Client: The target is a helix-turn-helix transcriptional regulator from Tannerella forsythia.

Target sequence: MSTINERIKIIVDKFANGKNTELARLLSTSEANIRNYTGNVMPKFDFLSKIATSFDISPEWLLTGKGNMLREQTEQTESSSTQIDITPSQMLEEIKALSVKIGHLEAENKILREQVKNKRQYNPYPSVAESELKYR

Starting minibinder: MSEEELYRRMWLLFRRLAGYDPRFYRNFWPIMYDFLDRIDESASPEETLRRLARYLRRLRRSQ

Backbone model:
């Protein structure tokens, strides 16, 4: 039942000998940020990404508190790294192309496209989101 | 919902839809960071999760 802040404190203890200033140095951030994130301030996602990748922390443990702290114990695919040679931007472009293909499955696209265009220019409230979730 | 719960659910969703595929598991952080950077800050946590689920399902099917 640990909080995310308590789990970050465990990381400070394990990798920085309990010293917030040392972890701040390792992550190129301020000691005040570390103190806040080990206290009760919700860490920003870029900080979570940085701390997890720097020490190979399992996303499951860091974000849910379950499983092992270290990533190598939660999966065995890192030695097969050649399977993924697509960058995140390329994955997003591929999804955009696939969304176009799915669009001619039903008249659903026509409805969604009208709402998306109107929302973008005339509606300050995002209403398109729920329509997109029903793309099947 | 809180940001902590949002990020926890994003991980659980990623794990269920893409995480056991080696092509995506090792890229969780950069994929989520890039995805979040593209989402309008006015989007609700529920909307963010819906867009993520659709995104991940399409990635799974594109292989």

Consultant: Every structure and binding effect here is computed, not measured.

Client: What does the first step, E3D, R26Y, F28Y and L36F, do?

Consultant: The predicted effect is neutral, so the starting design stays. The binder sits differently, with its Tyr28 adding the target's Phe45 to the Pro59 and Leu63 that Phe28 touched. Binder Phe36 meets that same Phe45, as Leu36 did, while the shorter Asp3 only grazes target Met42.

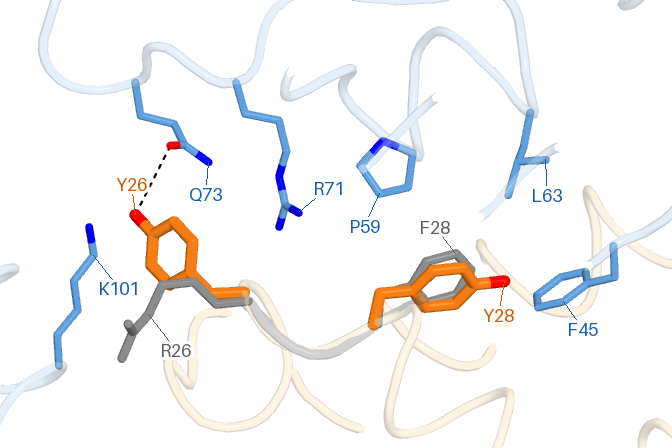
R26Y and F28Y near target Phe45, Pro59, Leu63 and Arg71, with old side chains gray, new ones orange and target residues blue. These views use one predicted model apiece and draw its polar contacts as dashes; the text counts only contacts that most of the models share.

Client: What about Y20G with Y33G?

Consultant: The pair is expected to help, and it becomes the best design so far. Binder loop position 20 has no lasting target contact either way. In helix 2, Tyr33 lay against the target's Asp46, whereas Gly33 just brushes its Phe45. Shedding bulk may let the binder settle into its shifted position, but neither swap can be credited alone.

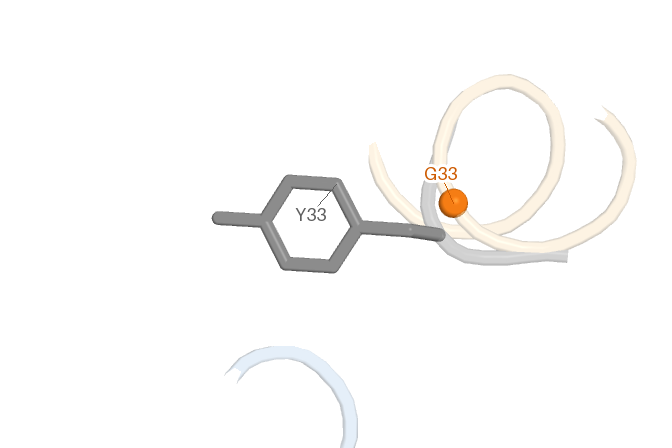
Y33G, with no target residue close enough to be drawn.

Client: And W11Y on top of that?

Consultant: It is more likely to bind, by the model, and is carried forward. In binder helix 1, Trp11 lay against target Pro59, Glu60 and Leu63 and hydrogen-bonded to Glu60. Tyr11 gives up that bond but keeps those neighbors and reaches target Thr64, so the narrower ring may fit better. Binder Asp40 also gains a salt bridge to target Lys110.

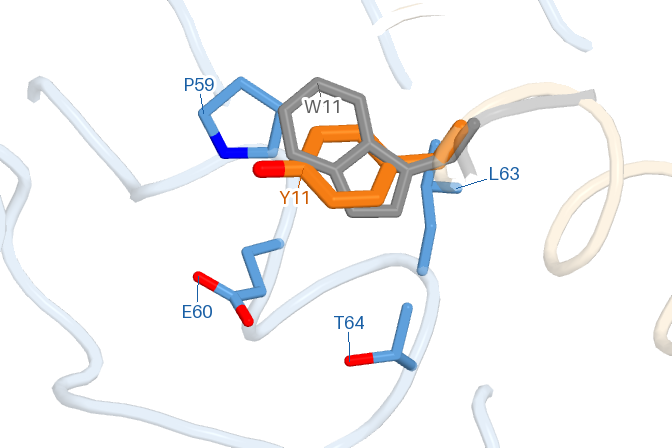
W11Y beside target Pro59, Glu60, Leu63 and Thr64.

Client: How do E3Q, Y25W, M32I and G33A fare?

Consultant: They are expected to hurt, and are dropped. The binder's loop residue 25 leaves target Pro59 for Glu75, while its Ile32 and Ala33 both lie against target Phe45. The binder shifts and loses contact with target Ser99 and Lys110. Added bulk or branching may displace it, though no single swap is isolated.

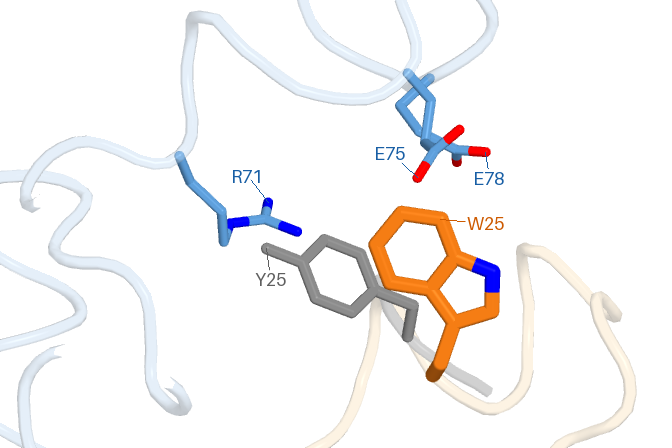
Y25W near target Arg71, Glu75 and Glu78.

Client: Suppose we make Y7Q, R26Q, F28K and P30E.

Consultant: The predicted effect is strongly negative, with no reliable placement for the binder. Its Tyr7 had covered target Met42, Phe45 and Leu48, and its Phe28 had covered Phe45, Pro59 and Leu63. Polar replacements probably suit that greasy surface poorly. Binder Arg26 and Pro30 also had partners, target Ile84 and Leu92, so the cause may be shared.

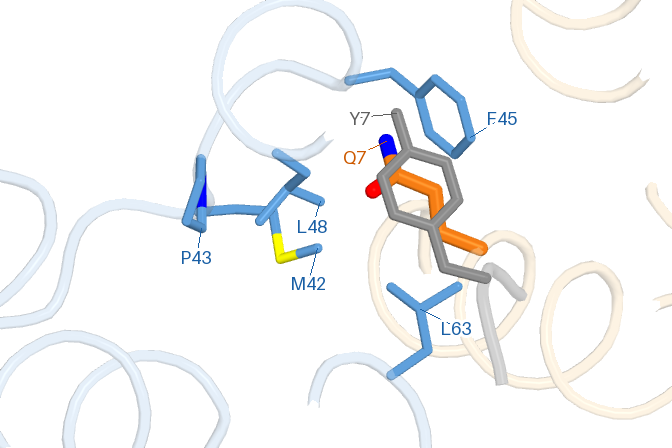
Y7Q laid onto the earlier complex, near target Met42, Phe45 and Leu48.

Client: What happens with E4R, L12M, R23N and Y25D?

Consultant: That design is much less likely to bind, by the model. Binder Glu4 formed a salt bridge with target Arg7 and a hydrogen bond to the backbone of target Ile4. Reversing its charge loses both, leaving a new bond to target Asn5. The binder's shorter Asn23 also gives up target Ile84, Ile86 and Met91, which Arg23 touched.

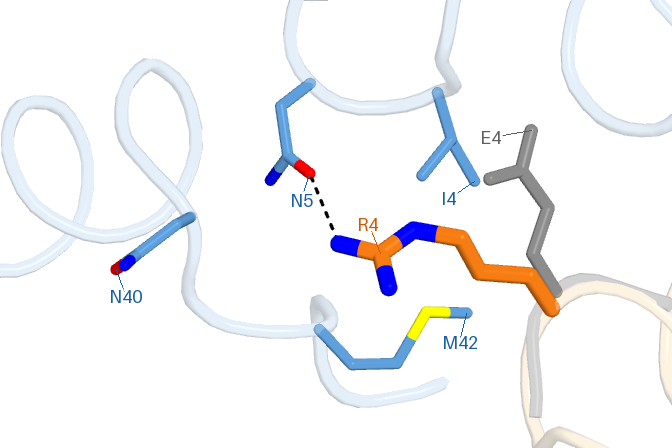
E4R near target Ile4, Asn5 and Met42.

Client: How about D21G, Y25M, M32Y and D40E?

Consultant: These are expected to hurt badly. Binder Met25 only skims target Pro59, where Tyr25 rested, and Glu40 loses the bridge to target Lys110. Binder Tyr32 still meets target Phe45, but the binder shifts and lets go of target Met91, Ile95 and Ser99. The larger ring could be responsible, though it isn't tested alone.

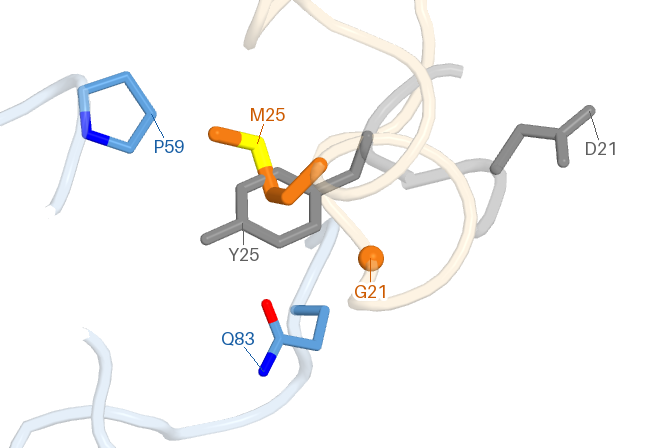
Y25M and D21G, with target Pro59 and Gln83.

Client: What do Y11N and R23L give?

Consultant: A strongly negative predicted effect. Binder Asn11 hydrogen-bonds to target Glu60 but no longer covers Pro59, Leu63 or Thr64, and binder Leu23 loses the contacts Arg23 made. Some new contacts appear as the binder shifts. Either swap could be costly, but at position 11 a ring's broad surface seems worth more than a hydrogen bond.

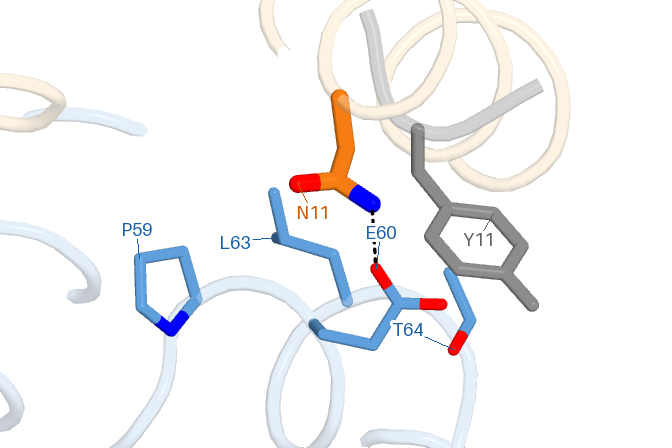
Y11N beside target Pro59, Glu60, Leu63 and Thr64.

Client: And E3Q by itself?

Consultant: The prediction is essentially unchanged, so the swap isn't kept. Binder Gln3 rests on target Met42 as Glu3 did, suggesting the charge is unnecessary. The bridge from binder Asp40 to target Lys110 disappears without evident cost.

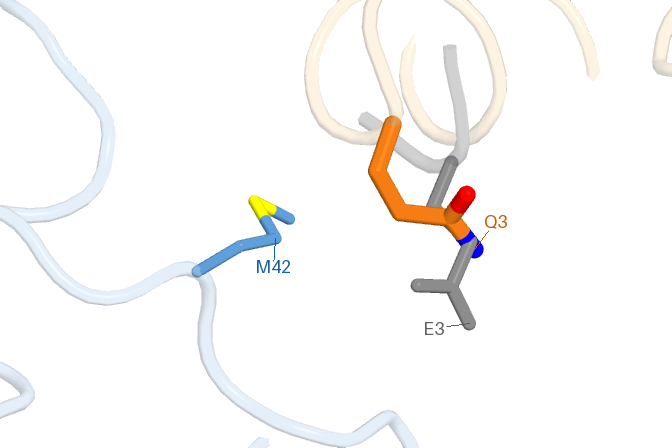
E3Q beside target Met42.

Client: What about L12F and S62L?

Consultant: They are expected to make little difference, and the best design so far stands. Binder Phe12 meets target Thr64 more fully than Leu12 did, and Leu62 in helix 3 settles against target Leu98, which Ser62 only grazed. Lost contacts with target Ser99 and Lys110 may offset those gains.

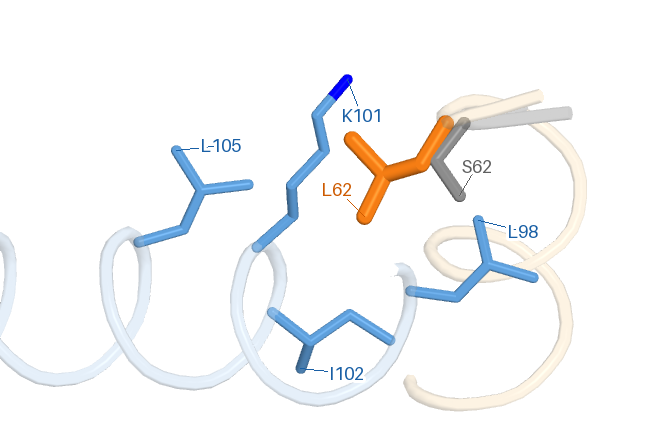
S62L near target Leu98, Lys101, Ile102 and Leu105.

Client: What does P22R do?

Consultant: It is about as likely to bind, by the model, and is set aside. This binder loop residue trades a nonpolar contact with target Ile84 for a salt bridge to target Glu78. Elsewhere, binder Trp29 loses target Leu63, and binder Arg51 approaches the like-charged target Arg113, perhaps canceling any benefit.

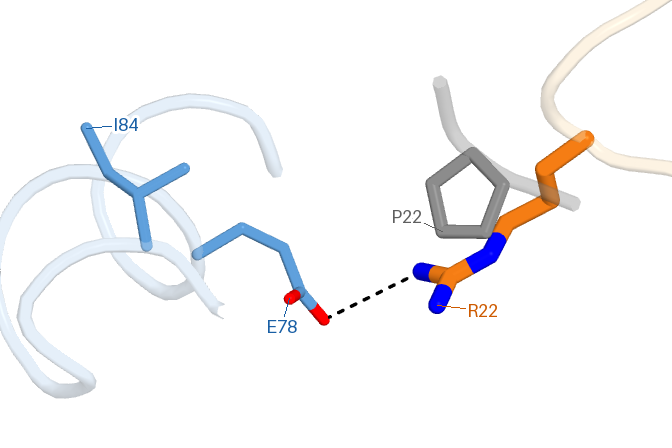
P22R with target Glu78 and Ile84.

Client: Take E3W, E4Q, W29F and R38L.

Consultant: The predicted effect is severely negative, and no dependable complex emerges. Binder Trp29 had sat among target Phe45, Leu48, Ser49, Ala52, Thr53, Pro59, Leu62 and Leu63, a pocket that phenylalanine may underfill. But Gln4 also removes the charge that paired with target Arg7, and Leu38 lacks Arg38's means of hydrogen-bonding to the backbone of target Ser99.

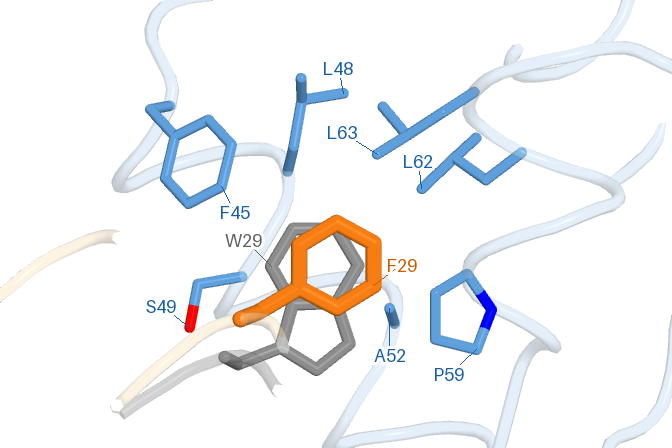
W29F laid onto the earlier complex, among target Phe45, Leu48, Ala52, Pro59 and Leu62.

Client: And R23Y, F28M, W29N and P30L?

Consultant: The design is far less likely to bind, by the model, which again cannot place it reliably. Small, polar Asn29 seems a poor match for the largely hydrophobic pocket, and Met28 removes the binder's neighboring ring. Both replacements of Trp29 come with other swaps, so its importance remains an inference.

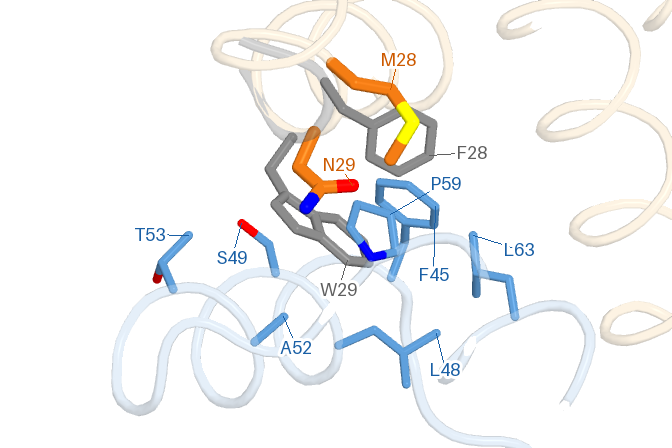
W29N and F28M laid onto the earlier complex, near target Phe45, Leu48, Pro59 and Leu63.

Client: How does M32L do?

Consultant: It is expected to hurt. Binder Leu32 still touches target Phe45, yet the binder shifts and loses target Met91, Ile95 and Lys110. The designs with isoleucine or tyrosine here also shift and fare worse, so methionine's flexible, unbranched chain may fit best.

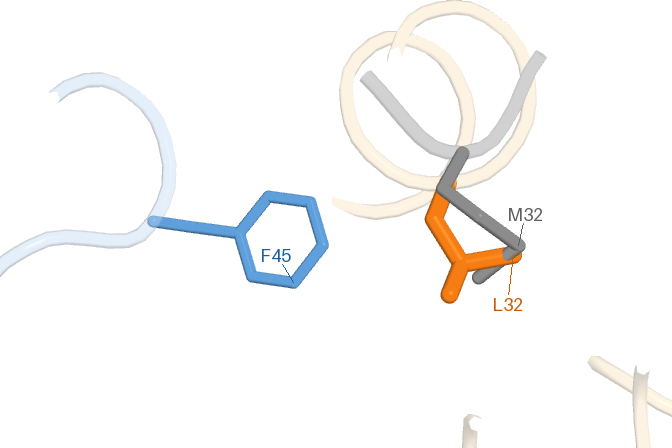
M32L beside target Phe45.

Client: What about L36E and R38E?

Consultant: The predicted effect is negative, and large. Binder Glu36 keeps Leu36's contact with target Phe45 and hydrogen-bonds to its backbone, but placing a charge by that ring may be costly. Binder Glu38 loses Arg38's hold on target Ser99 and Val100, and contacts with target Met91 and Ile95 go too.

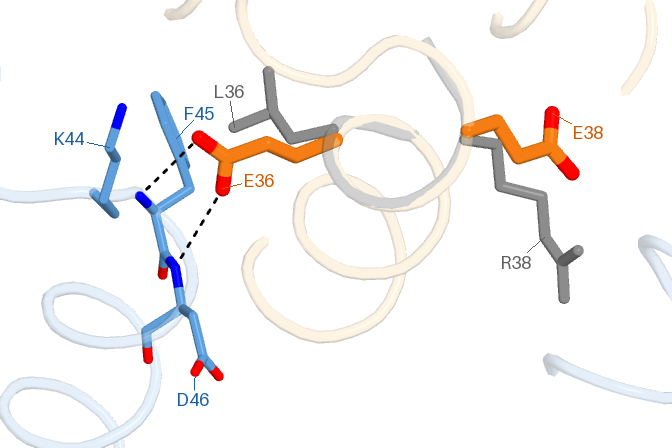
R38E and L36E, with target Lys44, Phe45 and Asp46.

Client: What comes of E3Q, L13T, P22R and D34I?

Consultant: They are expected to help, making this the best design so far. Binder Asp34 hydrogen-bonded to target Ser99, whereas Ile34 lies against target Ile95, a natural hydrophobic pairing. Binder Arg22 now only brushes target Glu75 and Glu78. E3Q and P22R were each neutral alone, and binder position 13 has no lasting target contact, so D34I is a plausible but unproven source of the gain.

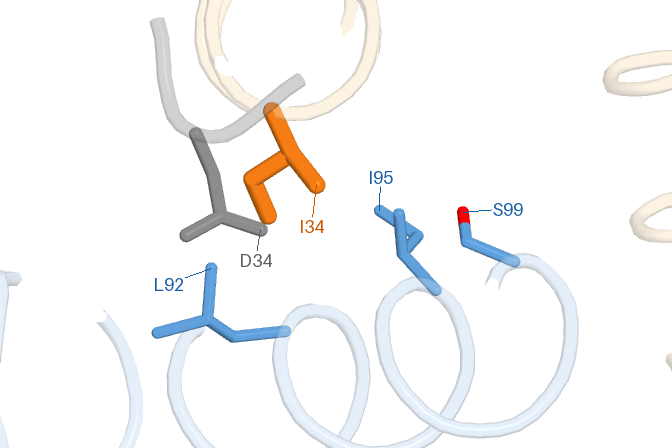
D34I near target Leu92, Ile95 and Ser99.

Client: And Y11W, T13L, L17Y and G20D?

Consultant: That design is much less likely to bind, by the model. Binder Trp11 regains the hydrogen bond to target Glu60 but loses Thr64, consistent with the earlier preference for tyrosine. The other swapped positions have no lasting target contact before or after, so contacts don't explain the size of the drop.

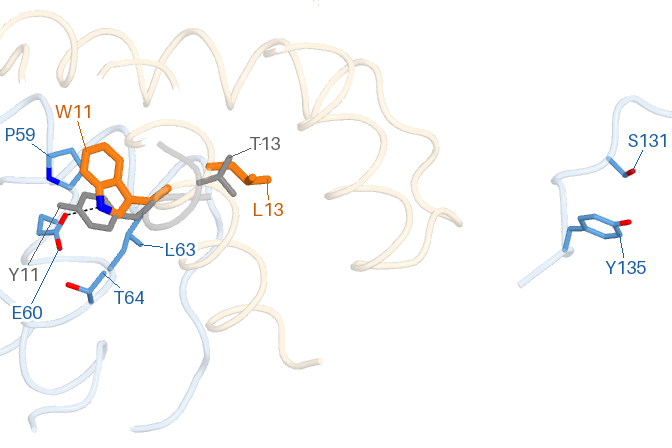
Y11W and T13L, with target Pro59, Glu60, Leu63 and Thr64.

Client: Which design is best overall?

Consultant: The one carrying E3Q, W11Y, L13T, Y20G, P22R, Y33G and D34I. It is far more likely to bind than the start, by the model, and its interface is predicted with confidence.

Final sequence: MSQEELYRRMYLTFRRLAGGDRRFYRNFWPIMGIFLDRIDESASPEETLRRLARYLRRLRRSQ

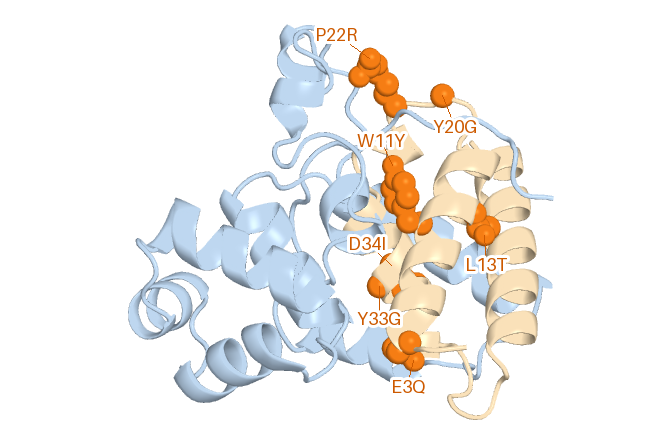
The final complex, with the target pale blue, the binder pale orange and side chains that differ from the start as orange spheres.

Client: So what does this target want from a binder?

Consultant: The predictions favor hydrophobic cover over the target's Phe45, Leu48, Pro59 and Leu63. On the binder, that means Trp29 in the pocket, aromatic rings at 7 and 28, tyrosine at 11, flexible methionine at 32 and a nonpolar residue at 36. At the edges, binder Glu4 pairs with target Arg7, and binder Arg15 with target Glu60. Binder Ile31, Ile34 and Leu59 form a second hydrophobic patch around target Ile95, and the favored design has glycine at 20 and 33.

The predictions argue against small or charged replacements in the central patch, branching at binder position 32, and probably replacing binder Arg23 or Arg38, though much of that evidence comes from combined swaps. They give little reward for an added salt bridge or hydrogen bond that comes at the expense of nonpolar contact.